# Side-chain choices in a minibinder for a peptidase M41 protein

The target was a peptidase M41 domain-containing protein from Rhizobiaceae: MSESTTFDIAKSEAISDVALHEAAHALAALGHGIGVLYVNRSEVGLQSPDDLLERGRHHGAIATAYAITALAGHAAAPPTGLSKSDELLLEHAFFLGSWSDPHDELRRAFSVLAEDFVHSHRKEIEHLAGILDQRRSLKGAEIAEIFRRCGGDD

The starting design was an 89-residue minibinder: MTKLRRELIEVKKRLDSLINKANGPYFPKSIARKYRERVEKDKRILDDTGDDDPDSPLSKKIKKTLDKIEAGTENWEEMLKNNLPFVLR

Folding the sequences together gives this model.
Amino acid sequence: MSESTTFDIAKSEAISDVALHEAAHALAALGHGIGVLYVNRSEVGLQSPDDLLERGRHHGAIATAYAITALAGHAAAPPTGLSKSDELLLEHAFFLGSWSDPHDELRRAFSVLAEDFVHSHRKEIEHLAGILDQRRSLKGAEIAEIFRRCGGDD
Amino acid sequence: MTKLRRELIEVKKRLDSLINKANGPYFPKSIARKYRERVEKDKRILDDTGDDDPDSPLSKKIKKTLDKIEAGTENWEEMLKNNLPFVLR
């Protein structure tokens, strides 16, 4: 095995699950039309749903976007699980969407969509996570540029 | 007045305060209004049925939902106190 191959394997293994979790939140938000204010290894700052409603987006579409975003971190880094704030955002989304209780079937569907997003954007998520492991907080414009440079799909 | 009814009234007061006093682009008033609507609906259901048993299936269902709403309300109170944006952790 060449030293380049060994370095690549070790570099890939250095990406933390926490960074993958937060990177997936940020990119899933952007991919579903939710603005991202910043991201770091601890949290993601998101555009408020009220701003999106004011701009005329349907409350069900907004709720779906937030639900997928809430589930994306766990989808990208299963050992991290769902944080309490992820679960709260999912509950907020169910109330915004005005969907009936119980929400088990919708939660499963959104989990599938979050997993699909993560699969389709794995390279972008890993790239951003690697940057976050350098202990950088990134602003929304920087994140969007990374998404464009990696050939991310909207 | 039962404990659950008092809790519903108190959570509604906290939501009213957030909705009326919160300023800024990050507070999700639309969701807070949905929470308030649910708290008001659940209190009306208890009042209409006259259910005073905290262990009834109805009271347990209402309490479970209220606990979720209260957790969200507490999160928003923290966000506003610390001038935080709408965040995931």

The site on the target comprised strand residues L37, Y38 and E43 to L46, the nearby pair P49 and D50, and a helical face bearing E91, H92 and F95. The binder laid its C-terminal loop along the strands and set helices 2 and 3 against the helical face, with the start of helix 2 at target D50.

All structures and binding changes described here were predicted by computer, not measured in the lab. Each round made one mutation in the best design so far, called the baseline.

## The C-terminal loop and helix 2

In round 1, introducing L88->W into the binder left its predicted affinity about the same, and the baseline was kept. The leucine had touched target H25, L46, T69, D86 and L89 and formed a backbone hydrogen bond with V44. Tryptophan retained only target L46 and L89, and binder F86 lost its backbone bond to target L46. The contacts did not explain why these losses cost so little.

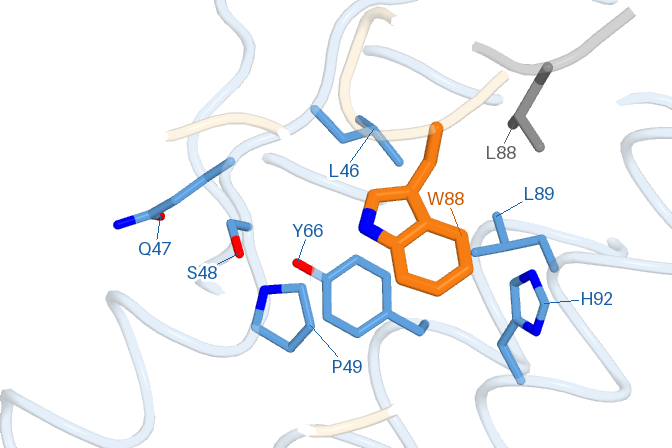
L88->W near target L46 and L89, with the old binder laid onto the new pose, the old side chain gray, the new one orange and target residues blue. Only one of the repeated predictions is pictured each time, with dashes for its possible hydrogen bonds; the text counts only contacts that most of the models share.

In round 2, Y35->T in helix 2 was predicted to be unfavorable for binding. The tyrosine had rested against target H92 and F95 and hydrogen-bonded to H92. The variant could not be placed reliably, but threonine was probably too short to do the same work.

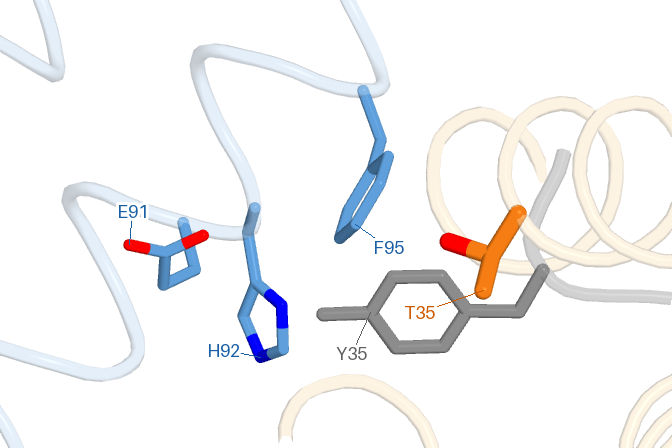
Y35->T beside target E91, H92 and F95.

Modelled affinity fell far below the baseline in round 3, following K34->Y. This helix 2 lysine had lain against target F95 and hydrogen-bonded to S98. No dependable pose emerged for tyrosine, whose rigid ring may have been a poor substitute for a flexible chain with a polar tip.

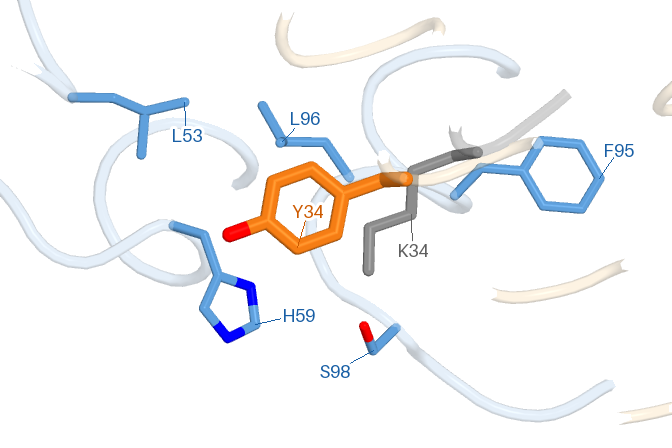
K34->Y with target F95, L96 and S98.

Introducing I31->N into helix 2 in round 4 greatly decreased predicted affinity. Isoleucine had fitted against the rings of target P49 and H92. The variant's placement was uncertain, though a polar amide would plausibly pay a penalty for shedding water there.

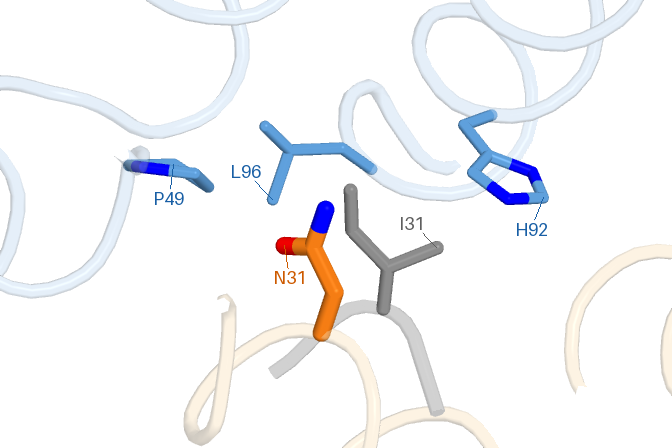
I31->N among target P49, H92 and L96.

## The C-terminal loop and helix 3

In round 5, L88->A was computed to be favorable for binding, and the variant became the baseline. Alanine kept the contact with target H25 and the backbone bond to V44 while giving up leucine's other contacts. Next to it, binder R89 moved its backbone hydrogen bond from target S85 to D86 and settled against S85. A small side chain may have let the end of the loop seat more comfortably.

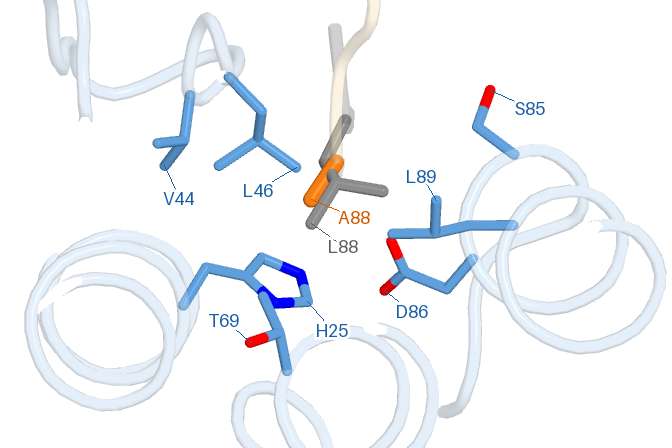
L88->A with target H25, V44, S85 and D86.

Predicted affinity was roughly maintained in round 6 following N75->H in helix 3, so asparagine stayed. Both side chains touched target L88. Elsewhere, contacts gained with target F95 and L96 may have offset those lost with Y38 and H92.

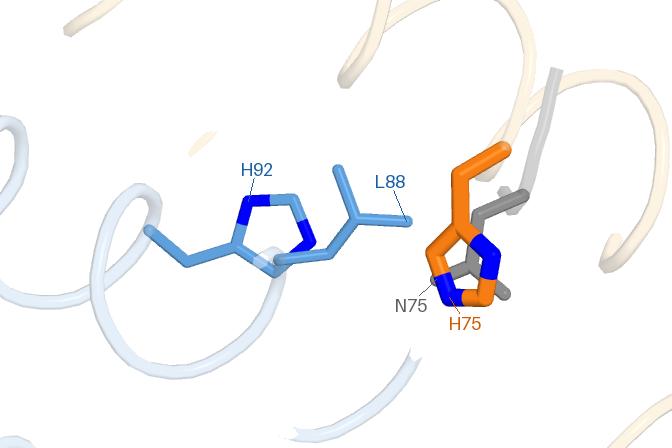
N75->H next to target L88 and H92.

In round 7, introducing F86->G into the C-terminal loop sharply decreased expected affinity. Phenylalanine had contacted target P49, Y66, L89 and H92 while its backbone bonded to that of L46. The glycine variant had no trustworthy pose. Removing the side chain probably both emptied a hydrophobic patch and loosened the loop.

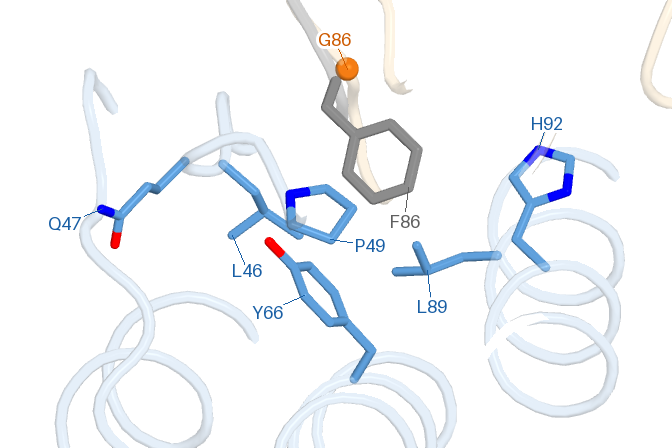
F86->G amid target L46, P49, Y66, L89 and H92.

## Helix 2 and the loop leading into it

P28->I, in round 8, was predicted to be highly unfavorable for binding. The proline, just ahead of helix 2, had leaned on target P49, and the variant could not be positioned with confidence. Since isoleucine is also nonpolar, the result suggested that proline's shape or its restraint of the backbone mattered.

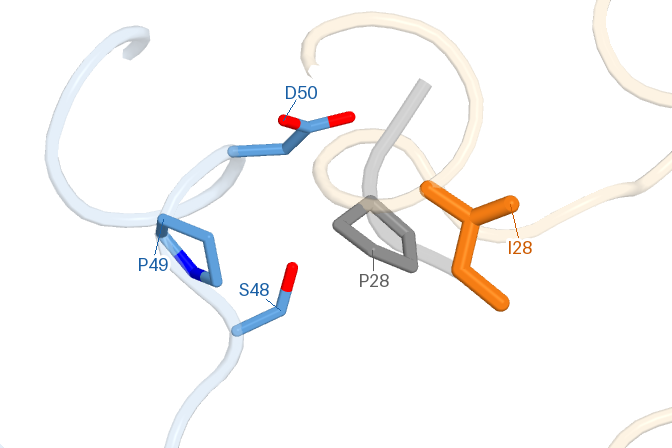
P28->I near target S48, P49 and D50, with the variant laid onto the earlier design's pose.

In round 9, computed affinity decreased relative to the baseline following S30->G. Near the start of helix 2, serine had hydrogen-bonded to target D50 through both backbone and side chain. Glycine kept only the backbone bond. The missing hydroxyl, perhaps along with a less stable helix, apparently outweighed a new contact between binder T65 and target F95.

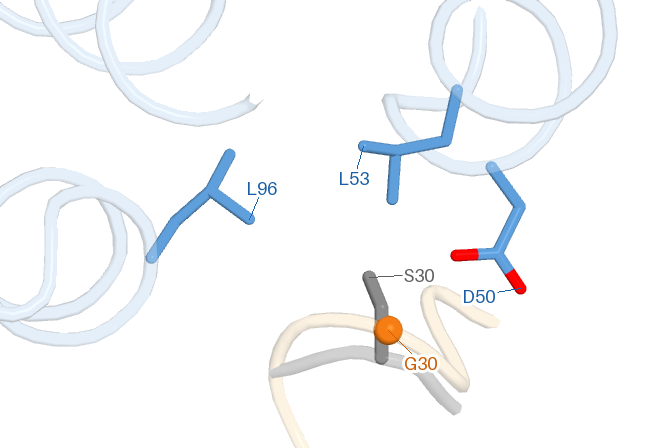
S30->G with target D50, L53 and L96.

Introducing I31->Y in round 10 greatly lowered modelled affinity. Tyrosine touched target P49, H92 and L96, just as isoleucine did in this baseline. Some contacts appeared elsewhere, while binder P85 lost target Y38 and binder F86 lost target H92. These shifts did not readily explain so large a drop, but together with the asparagine result it suggested a need for a compact nonpolar residue.

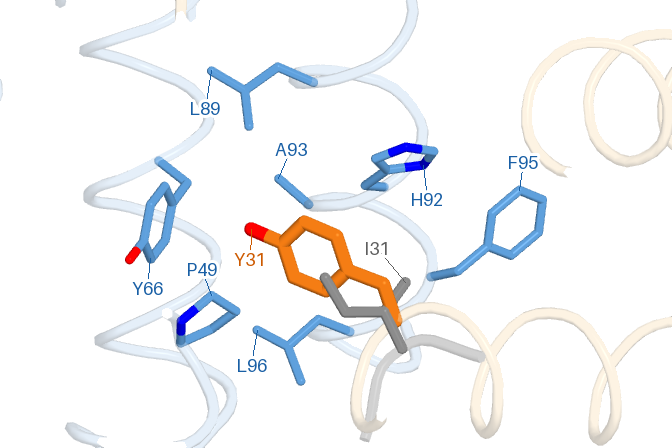
I31->Y among target P49, H92, F95 and L96.

In round 11, Y35->P was predicted to be strongly unfavorable for binding. It removed the ring that had met target H92 and F95, and no reliable pose resulted. Proline lacks a backbone amide hydrogen, so it may also have distorted helix 2.

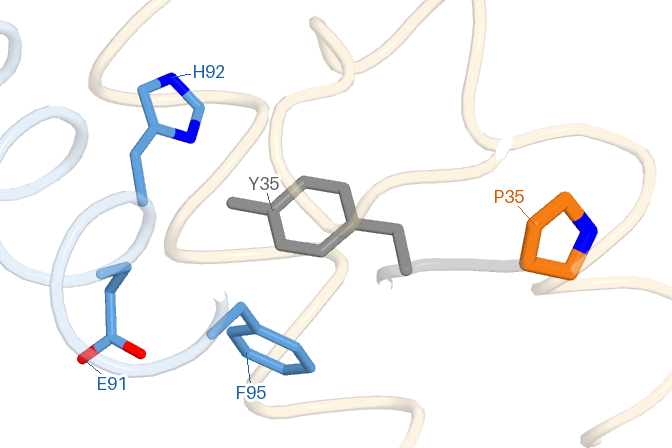
Y35->P by target E91, H92 and F95, with the variant superimposed on the earlier design's pose.

Expected affinity dropped far below the baseline in round 12, following Y35->K. The new contacts could not be established. Although lysine is long and can donate hydrogen bonds, its charge was probably ill suited to tyrosine's place against target H92 and F95.

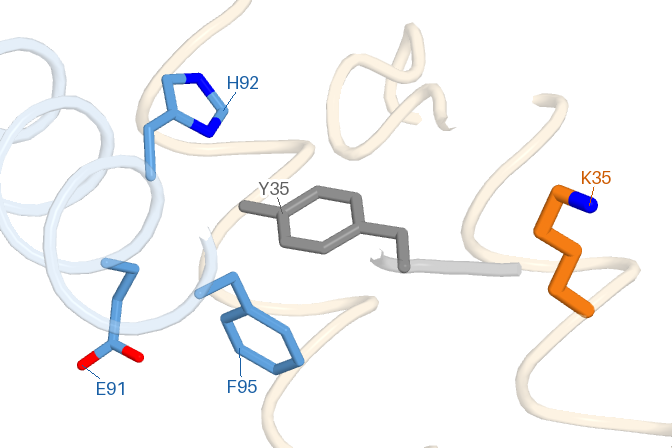
Y35->K with target E91, H92 and F95, the variant overlaid on the earlier design's pose.

In round 13, introducing Y35->L decreased predicted affinity. Leucine preserved the contact with target F95 but neither touched nor hydrogen-bonded to H92, and binder F86 also parted from that histidine. All four replacements had fared worse than tyrosine, suggesting that the position needed to engage both target rings.

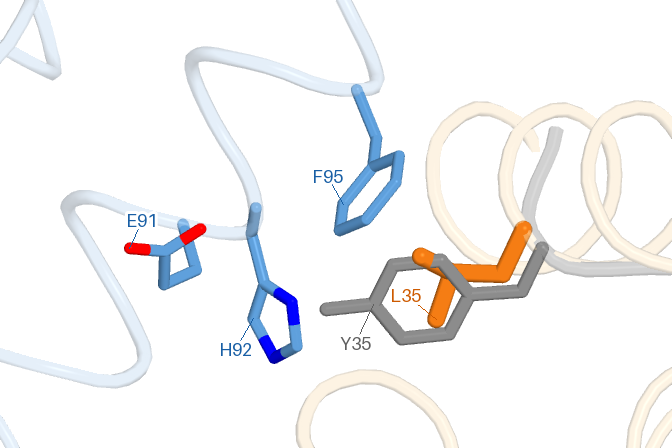
Y35->L facing target E91, H92 and F95.

## Around target P49, D50 and H92

In round 14, F86->L was predicted to be highly favorable for binding, and it joined A88 in the baseline. Leucine kept the backbone bond to target L46 and the contact with P49, but in this model no longer reached Y66, L89 or H92. The contacts alone did not account for the gain. Given the glycine result, the loop seemed to need a hydrophobic side chain here, with leucine easier to accommodate than a rigid ring.

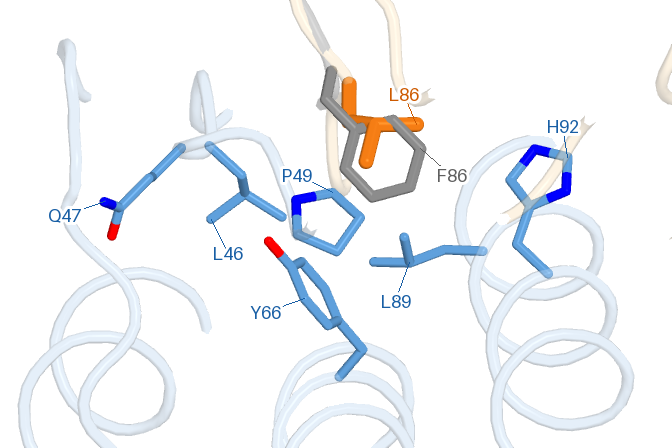
F86->L amid target L46, P49, Y66, L89 and H92.

Modelled affinity rose above the baseline in round 15 following W76->L in helix 3, and the mutation was carried forward. Leucine still touched target H92 but could not supply tryptophan's hydrogen bond to it; binder N75 now made one instead. Binder K34 gained a contact with target L96, and binder K68 met target F95 while losing its salt bridge to E91. The smaller residue may have allowed the helices to fit the target more closely.

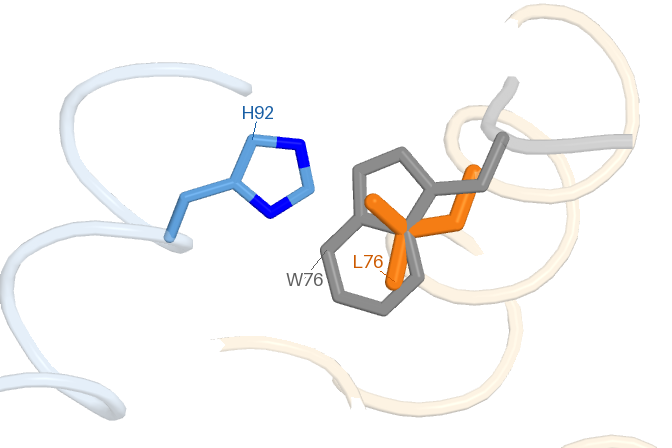
W76->L beside target H92.

In round 16, introducing K29->R at the start of helix 2 left predicted affinity essentially unchanged, and lysine was retained. Both residues bonded to target D50 through the backbone, which probably made the exchange of positive side chains unimportant.

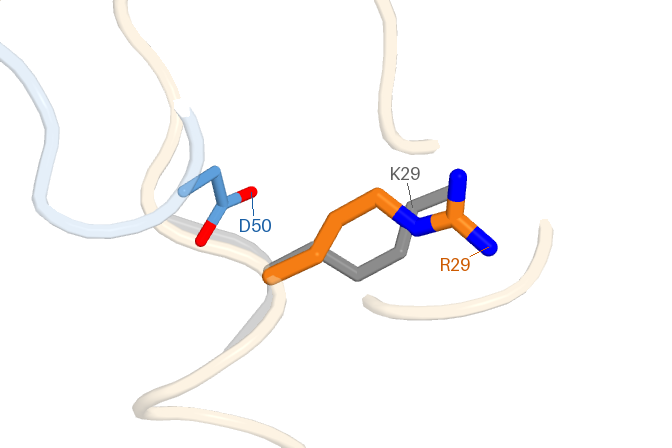
K29->R beside target D50.

## The interface as a whole

The best design combined L88->A, F86->L and W76->L, and was predicted to bind far better than the start, with a confidently modelled interface.

Its sequence was: MTKLRRELIEVKKRLDSLINKANGPYFPKSIARKYRERVEKDKRILDDTGDDDPDSPLSKKIKKTLDKIEAGTENLEEMLKNNLPLVAR

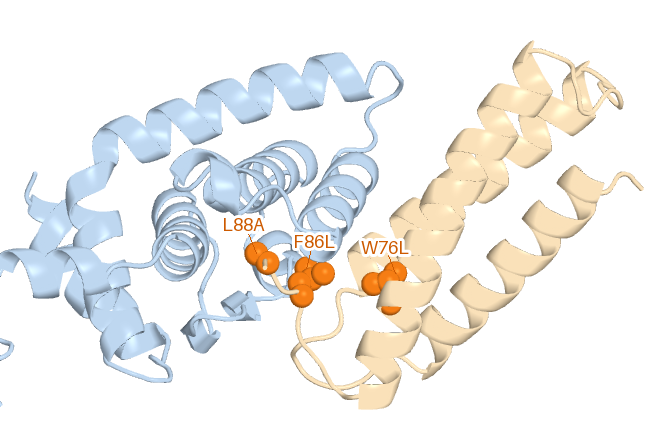
The final complex, with the target pale blue, the binder pale orange and the side chains that differ from the start as orange spheres.

In and around helix 2, the predictions favored P28 against target P49, the hydroxyl of S30 for target D50, and a compact nonpolar I31 among target P49, H92 and L96. They also favored a flexible K34 reaching target F95 and S98, and Y35 with a ring and hydroxyl to engage target H92 and F95. Every replacement tried at these five binder positions lowered predicted affinity, whereas positions 29 and 75 each tolerated the one tested.

In helix 3 and the C-terminal loop, the predictions favored modest nonpolar side chains: leucine at 76 against target H92, alanine at 88 against target H25, and leucine at 86, which in the final model touched target P49, Y66 and L89. The preferred loop also kept its backbone bonds to target V44 and L46. The choices to avoid, by these predictions, were glycine at binder positions 30 and 86, a polar or oversized residue at 31, tyrosine at 34, and the loss of P28 or Y35.